Client: The target is a Paramecium ADP/ATP translocase: MTDFVIDIFVATTSSFISSFCCTSIENFPRTILHKEQKVYMNNLCKNYLVIWRGVIPQAITYIPHQSLAFAFKDAYSKVFQKKINDYKHLKNILIGSLAGASTMLVMYPYEFVSQRTKYLQKVGKRIDLTWRECLVEIFKNDGILGYYKGFSACISPVVVFRGLQFGFYDSTKDITDALPFIGRLFWVQLLTFVSHIISFPFFKIMLMMKADTLNFNHSPVQYKNVFECTSRVLKSQKLTYLIQGSTQRFLLATKDALTLMLYYNIQPYFKGNFNHKIDRVNQRKA

The starting design is a 94-residue minibinder: GKSKMQIMLELLKKFRNADAEEAAKILEEIIELIEDDDDEDDDDSDGEFQLVAGVVEAKVLDLGLTNPELKAAYRKYQTTIGPSLSPERFAVAA

In silico complex, binder last:
Amino acid sequence: MTDFVIDIFVATTSSFISSFCCTSIENFPRTILHKEQKVYMNNLCKNYLVIWRGVIPQAITYIPHQSLAFAFKDAYSKVFQKKINDYKHLKNILIGSLAGASTMLVMYPYEFVSQRTKYLQKVGKRIDLTWRECLVEIFKNDGILGYYKGFSACISPVVVFRGLQFGFYDSTKDITDALPFIGRLFWVQLLTFVSHIISFPFFKIMLMMKADTLNFNHSPVQYKNVFECTSRVLKSQKLTYLIQGSTQRFLLATKDALTLMLYYNIQPYFKGNFNHKIDRVNQRKA
Amino acid sequence: GKSKMQIMLELLKKFRNADAEEAAKILEEIIELIEDDDDEDDDDSDGEFQLVAGVVEAKVLDLGLTNPELKAAYRKYQTTIGPSLSPERFAVAA
């Protein structure tokens, strides 16, 4: 079994556990913080499962992204560990960014087809449209490049987030190894949250670019590319607009932080056990 | 009847053409639709919220936050939808 397959398995398990633990936390603000929910709260004893609603759909989208991200990160770490000894922290960020980019290259066609199928079913009233039929339609209309429409706008927030998350973690590994589990969880939560804050302007620009593609009223295209959108935002508004609302991502950062913690606590156990077994087999043959 | 998604898209169309006072009212309606999270099967989680978020952010950028009603509605919107957004989800072009 290759190290890559082991990493995918460990990351899948870690992502699954995190999704079940954290989805209720993500749903909590929507159900509790708004006063119109008090009528709903009167029936809370009957509706304990409402907090858990949507766990399976969120896990299905979350788990493949995390599994590939961690597997690519470890693969790129092995490649670059021996080649670049200078600028250790920049190397760590580059490895994280490459992992994010590779994950998006693999996952983007699946996500694009899946979301387009749902959109056509609900808005286009093609209720019987299947995922496979949508896949074939896109290929017939636009070829293989049709699966990557909008990729340039979507990749920047992921690259920034993963570069910072994995880069900060690898650069501060001495600190995290010295801390007990609770301290490591707090530190990784902080690193992940900062990574979300720094990536948040790129996320807002991505959102504005995607909204432009809907063309509800046949309005003119507002933004030609990511650079034009960024320039117009900086000219029209204060820089504080780009980070406004980023503090809301603290709860979202919890799921990502827990996944990272679980992955690195579980991975050495499986790799150590598997490598030891191989060494014993090789010794018997020798 | 109409699906929640179809109602949302109609509101978003009105929102894109609204002035500041109309935008505040429409944004409150969007928030109520999001908060009206009832018994319907909701398999279309973060992808739909990214679509709504993109339209709202672009319009707020154009109008600015000088209108107090729009500013209040925008802050309420951020507490409603912000925790649900994921950087790895994306909306589909029509």

Where does it sit?

Consultant: Against a largely helical site mixing basic residues, such as R53, K122 and K204, with hydrophobic ones, such as Y108, F203 and F216. All structures and binding effects here are computed, and none has been tested experimentally. Each mutant is compared with the template, the best design so far.

Client: Binder Y74, in helix 5, grazes target K204, Y241 and Q244. Is binding preserved with Y74L?

Consultant: Essentially preserved, by prediction. Leucine only brushes Q244, so the ring probably contributes little. The template stays.

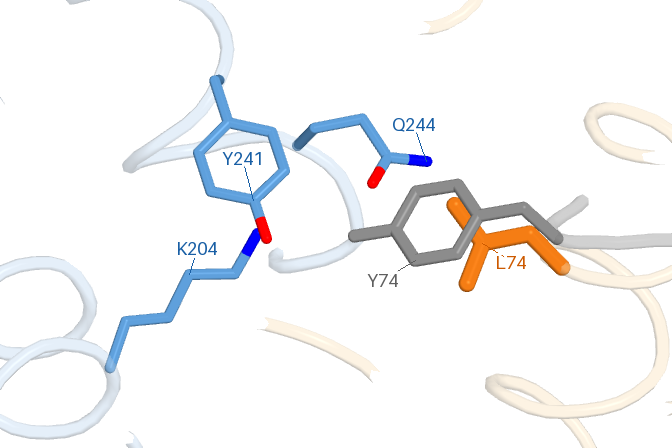
Y74L near target K204, Y241 and Q244, with the old side chain gray, the new one orange and target residues blue. Only one of the repeated predictions is pictured each time, with dashes for its possible hydrogen bonds; only those that persist from model to model count as bonds in the text.

Client: Binder loop residue L85 rests on target F203. Any benefit from L85N?

Consultant: None, it's a predicted liability. The mutant has no reliable placement, so its contacts are unknown. A polar amide may suit the aromatic neighbor poorly.

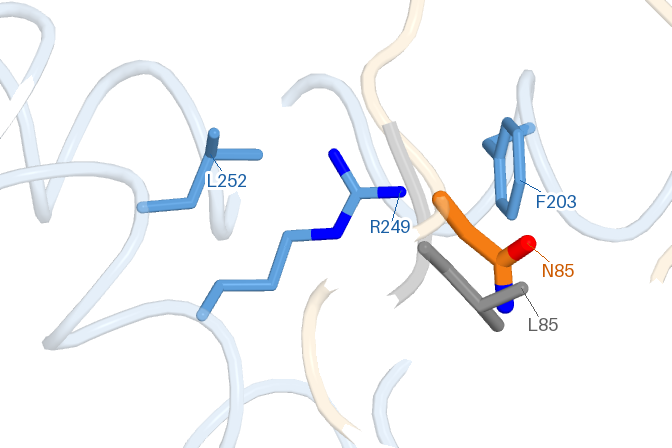
L85N with target F203, R249 and L252.

Client: Binder P83, in helix 5, lies against target Q248. How does P83V change binding?

Consultant: It leaves modeled binding about as is. Valine meets target P29 instead, apparently an even trade.

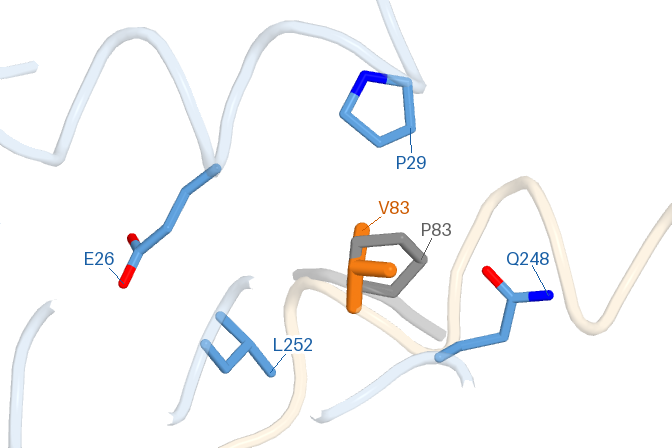
P83V with target E26, P29, Q248 and L252.

Client: Binder loop residue E88 contacts target H65 and V158 and forms a salt bridge with R162. Does E88Y leave binding unchanged?

Consultant: No, predicted binding rises sharply, making this the template. Tyrosine packs against target Y62 and H65 and hydrogen-bonds to Q66 and D256. A ring with a polar tip seems to serve this mixed aromatic and polar patch better than the salt bridge does.

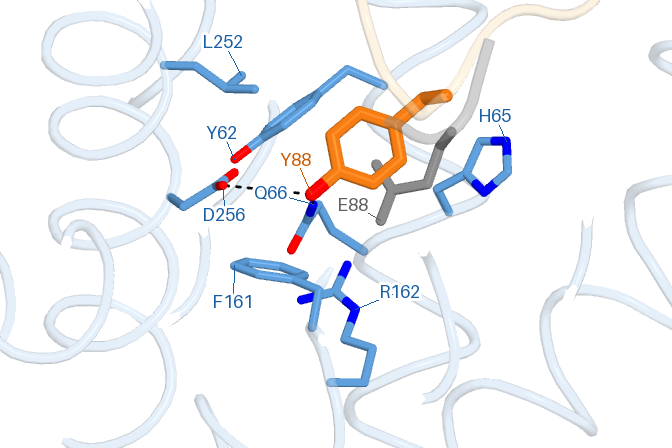
E88Y with target Y62, H65, Q66, R162 and D256.

Client: Binder loop residue L65 skims target Q237 and Q244. Is L65M worse than the template?

Consultant: No, it's computed to be equivalent, and isn't kept. Methionine makes no lasting contact, so little seems at stake.

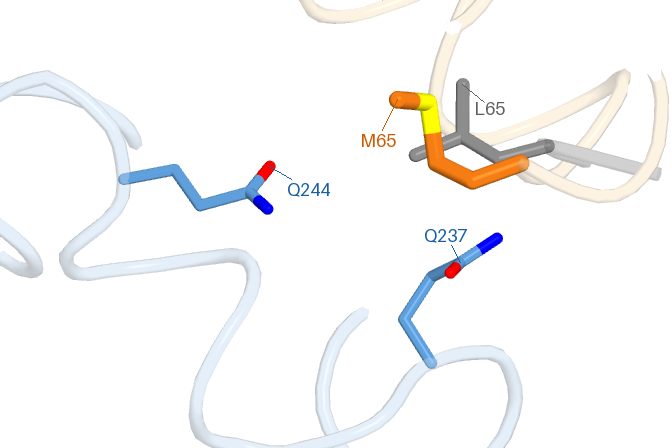
L65M beside target Q237 and Q244.

Client: Binder A53, in helix 4, just reaches target L207. How do you rate A53E for affinity?

Consultant: Strongly negative, the predictions say. Glutamate presses against L207, and placing a larger, charged group on that hydrophobic surface is probably costly.

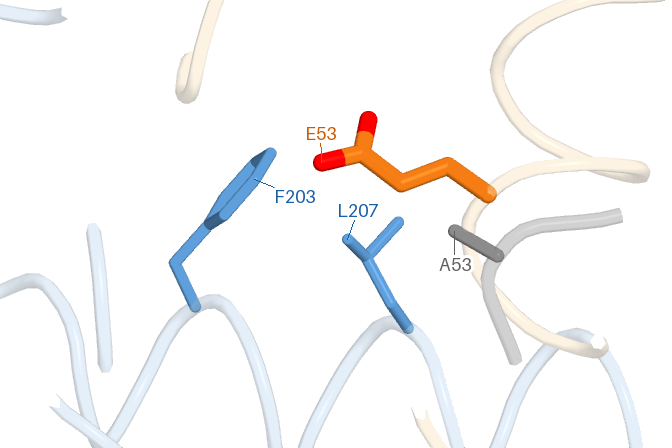
A53E beside target F203 and L207.

Client: Binder Y88 engages target Y62, H65, Q66 and D256. Does binding survive Y88K?

Consultant: Predicted binding is reduced. The binder shifts, lysine lies against target Q58, and binder R89 approaches the similarly charged target R30. Losing the ring's packing and hydrogen bonds is the likely cause, so tyrosine stays.

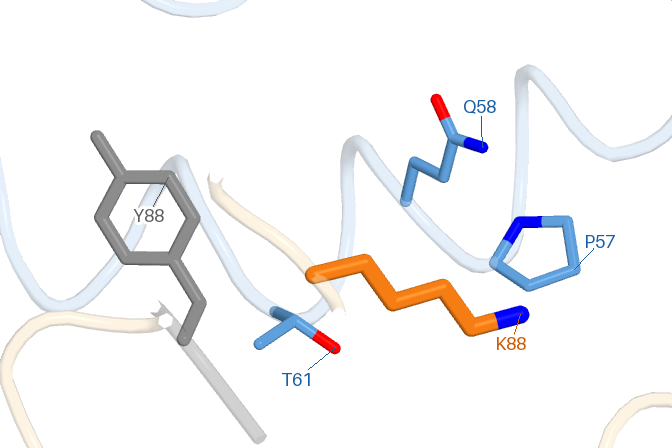
Y88K with target P57, Q58 and T61, the old binder superposed on the new pose.

Client: Take binder L85, on target F203, again. Any benefit from L85S?

Consultant: None, it's a large predicted liability. Serine still touches F203, and its backbone hydrogen-bonds to target R249, but binder P87 loses F203 and R89 loses its salt bridge to target E111. Both polar replacements suggest this position needs hydrophobic bulk.

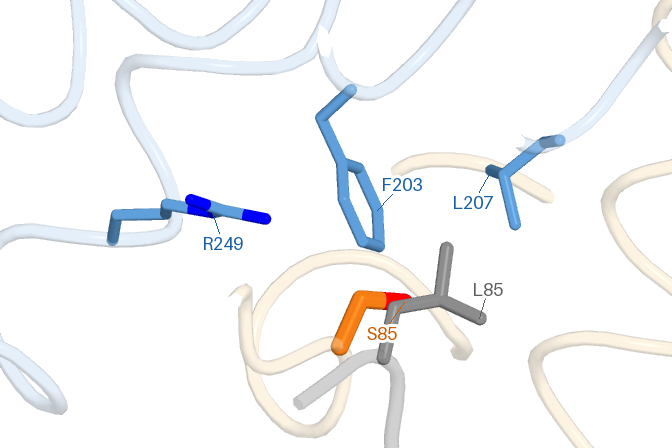
L85S with target F203, L207 and R249.

Client: Binder V55, in helix 4, lightly touches target A211, L214 and F216. What does V55P do?

Consultant: It severely erodes predicted binding, and no dependable pose emerges. Proline lacks the backbone NH that a helix relies on, so it may distort helix 4.

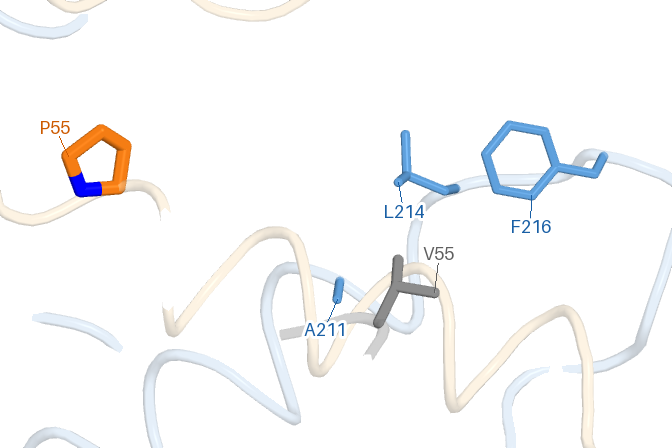
V55P superposed on the earlier design's pose, near target A211, L214 and F216.

Client: Binder T79, in helix 5, has no consistent target contact. Is binding unchanged with T79I?

Consultant: No, modeled binding goes up, and this becomes the template. Isoleucine reaches target P29 and L33, plausibly covering a hydrophobic patch that threonine leaves unused. The backbone of binder T80 also gains a hydrogen bond to target R30.

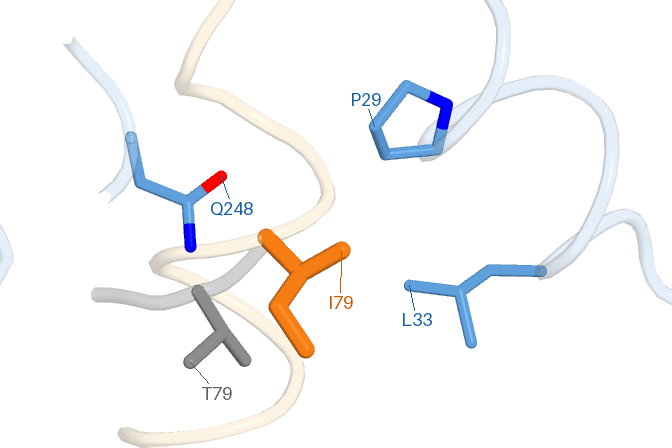
T79I with target P29, L33 and Q248.

Client: Binder loop residue V92 sits against target G150. Is V92A worse than the template?

Consultant: No, they're predicted to be about level. Alanine contacts target F112 instead, so the extra bulk looks dispensable. Valine remains.

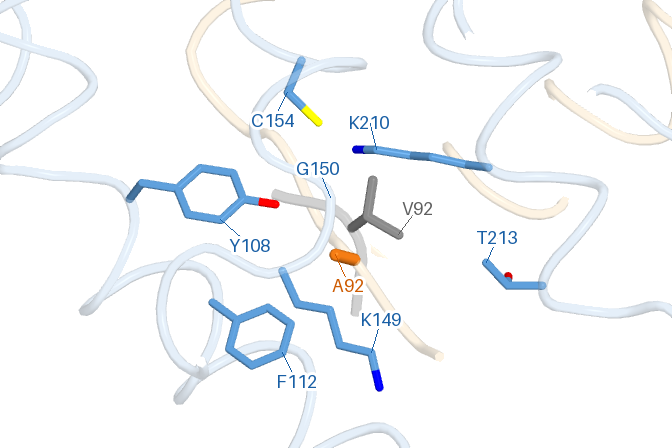
V92A among target Y108, F112, G150 and K210.

Client: Binder L51, in helix 4, packs against target K210 and L214. Is L51F positive, negative or null for affinity?

Consultant: Negative, most likely, going by the model. Phenylalanine keeps only L214, and binder hydrogen bonds to target R30, K122 and R249 disappear. The rigid ring may fit less well than leucine.

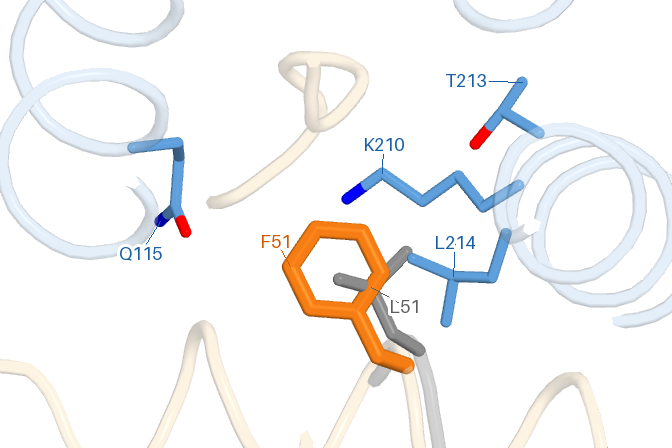
L51F with target Q115, K210, T213 and L214.

Client: In the binder's terminal loop, F90 contacts target H65, M104, M107, Y108 and E111, while A93 grazes R116 and Y119. Is binding preserved with F90P and A93P together?

Consultant: Preserved and improved, by prediction, so both enter the template. P90 nestles against target M104, Y108, E111 and C154, its backbone hydrogen-bonding to Q115. P93 meets F112, K149, G150 and T213. Prolines may stiffen the loop in a shape that fits, but neither can be credited separately.

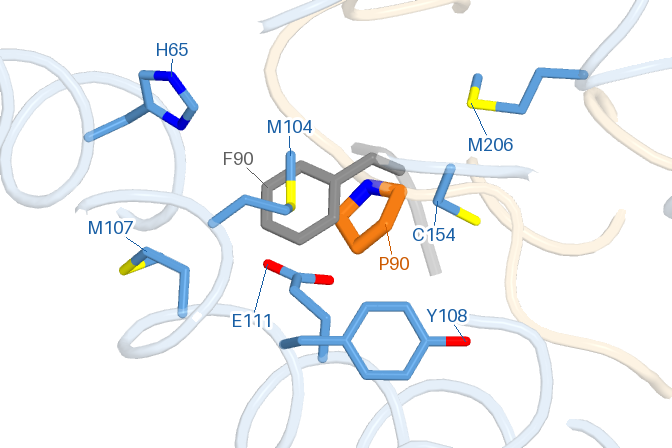
F90P with target H65, M104, M107, Y108, E111 and C154.

Client: Binder A94, at the chain's end, touches target Y119 and makes a backbone hydrogen bond to T213. Any benefit from A94Q?

Consultant: No predicted benefit, no harm. Glutamine keeps both contacts, which apparently need no longer side chain. Alanine stays.

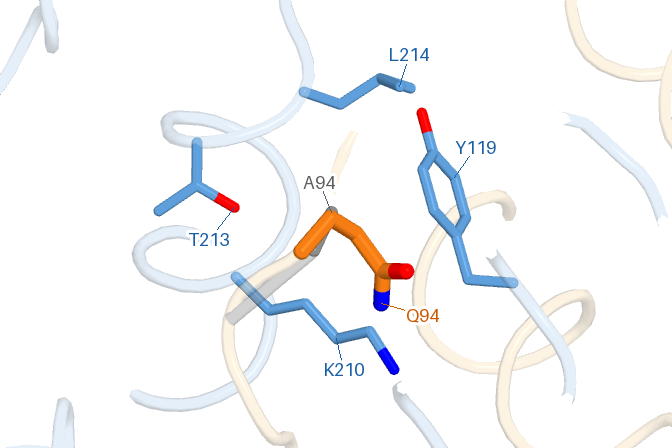
A94Q with target Y119, K210, T213 and L214.

Client: Binder E35, in helix 2, only brushes target L33, H34 and K35. How does E35L affect binding?

Consultant: It boosts predicted binding and joins the template. Leucine packs against target R30, perhaps along the nonpolar part of the arginine. Binder K13 and K76 also pick up target N217 and L33, respectively, so the gain may not be purely local.

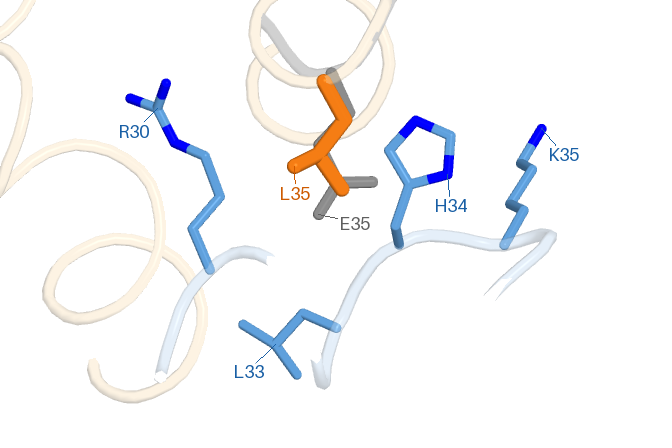
E35L with target R30, L33, H34 and K35.

Client: Which design is best overall?

Consultant: The one carrying E35L, T79I, E88Y, F90P and A93P, predicted to bind far better than the start, with a confidently modeled interface: GKSKMQIMLELLKKFRNADAEEAAKILEEIIELILDDDDEDDDDSDGEFQLVAGVVEAKVLDLGLTNPELKAAYRKYQITIGPSLSPYRPAVPA

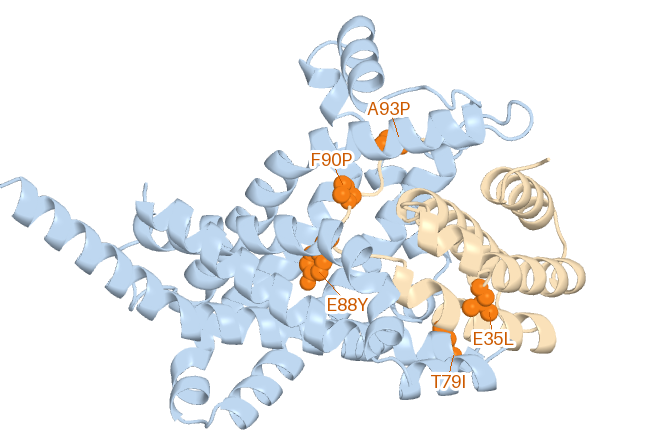
The whole final complex, with the target pale blue, the binder pale orange and side chains that differ from the start as orange spheres.

Client: What does this target want from a binder?

Consultant: The predictions favor a closely fitted terminal loop: tyrosine at binder 88 for target Y62, H65, Q66 and D256, leucine at 85 for F203, and prolines at 90 and 93, as a pair, near Y108 and F112. They also favor aliphatic side chains at binder 79 and 35 for target P29, L33 and R30, and leucine at 51 for K210 and L214. Binder E48 and E57 pair with target K122 and K204, though no mutant probes them.

Binder positions 65, 74, 83, 92 and 94 tolerate the replacements tried. The predictions argue against small polar residues at 85, either charged residue tried at 88, glutamate at 53, phenylalanine at 51 and proline at 55 in helix 4.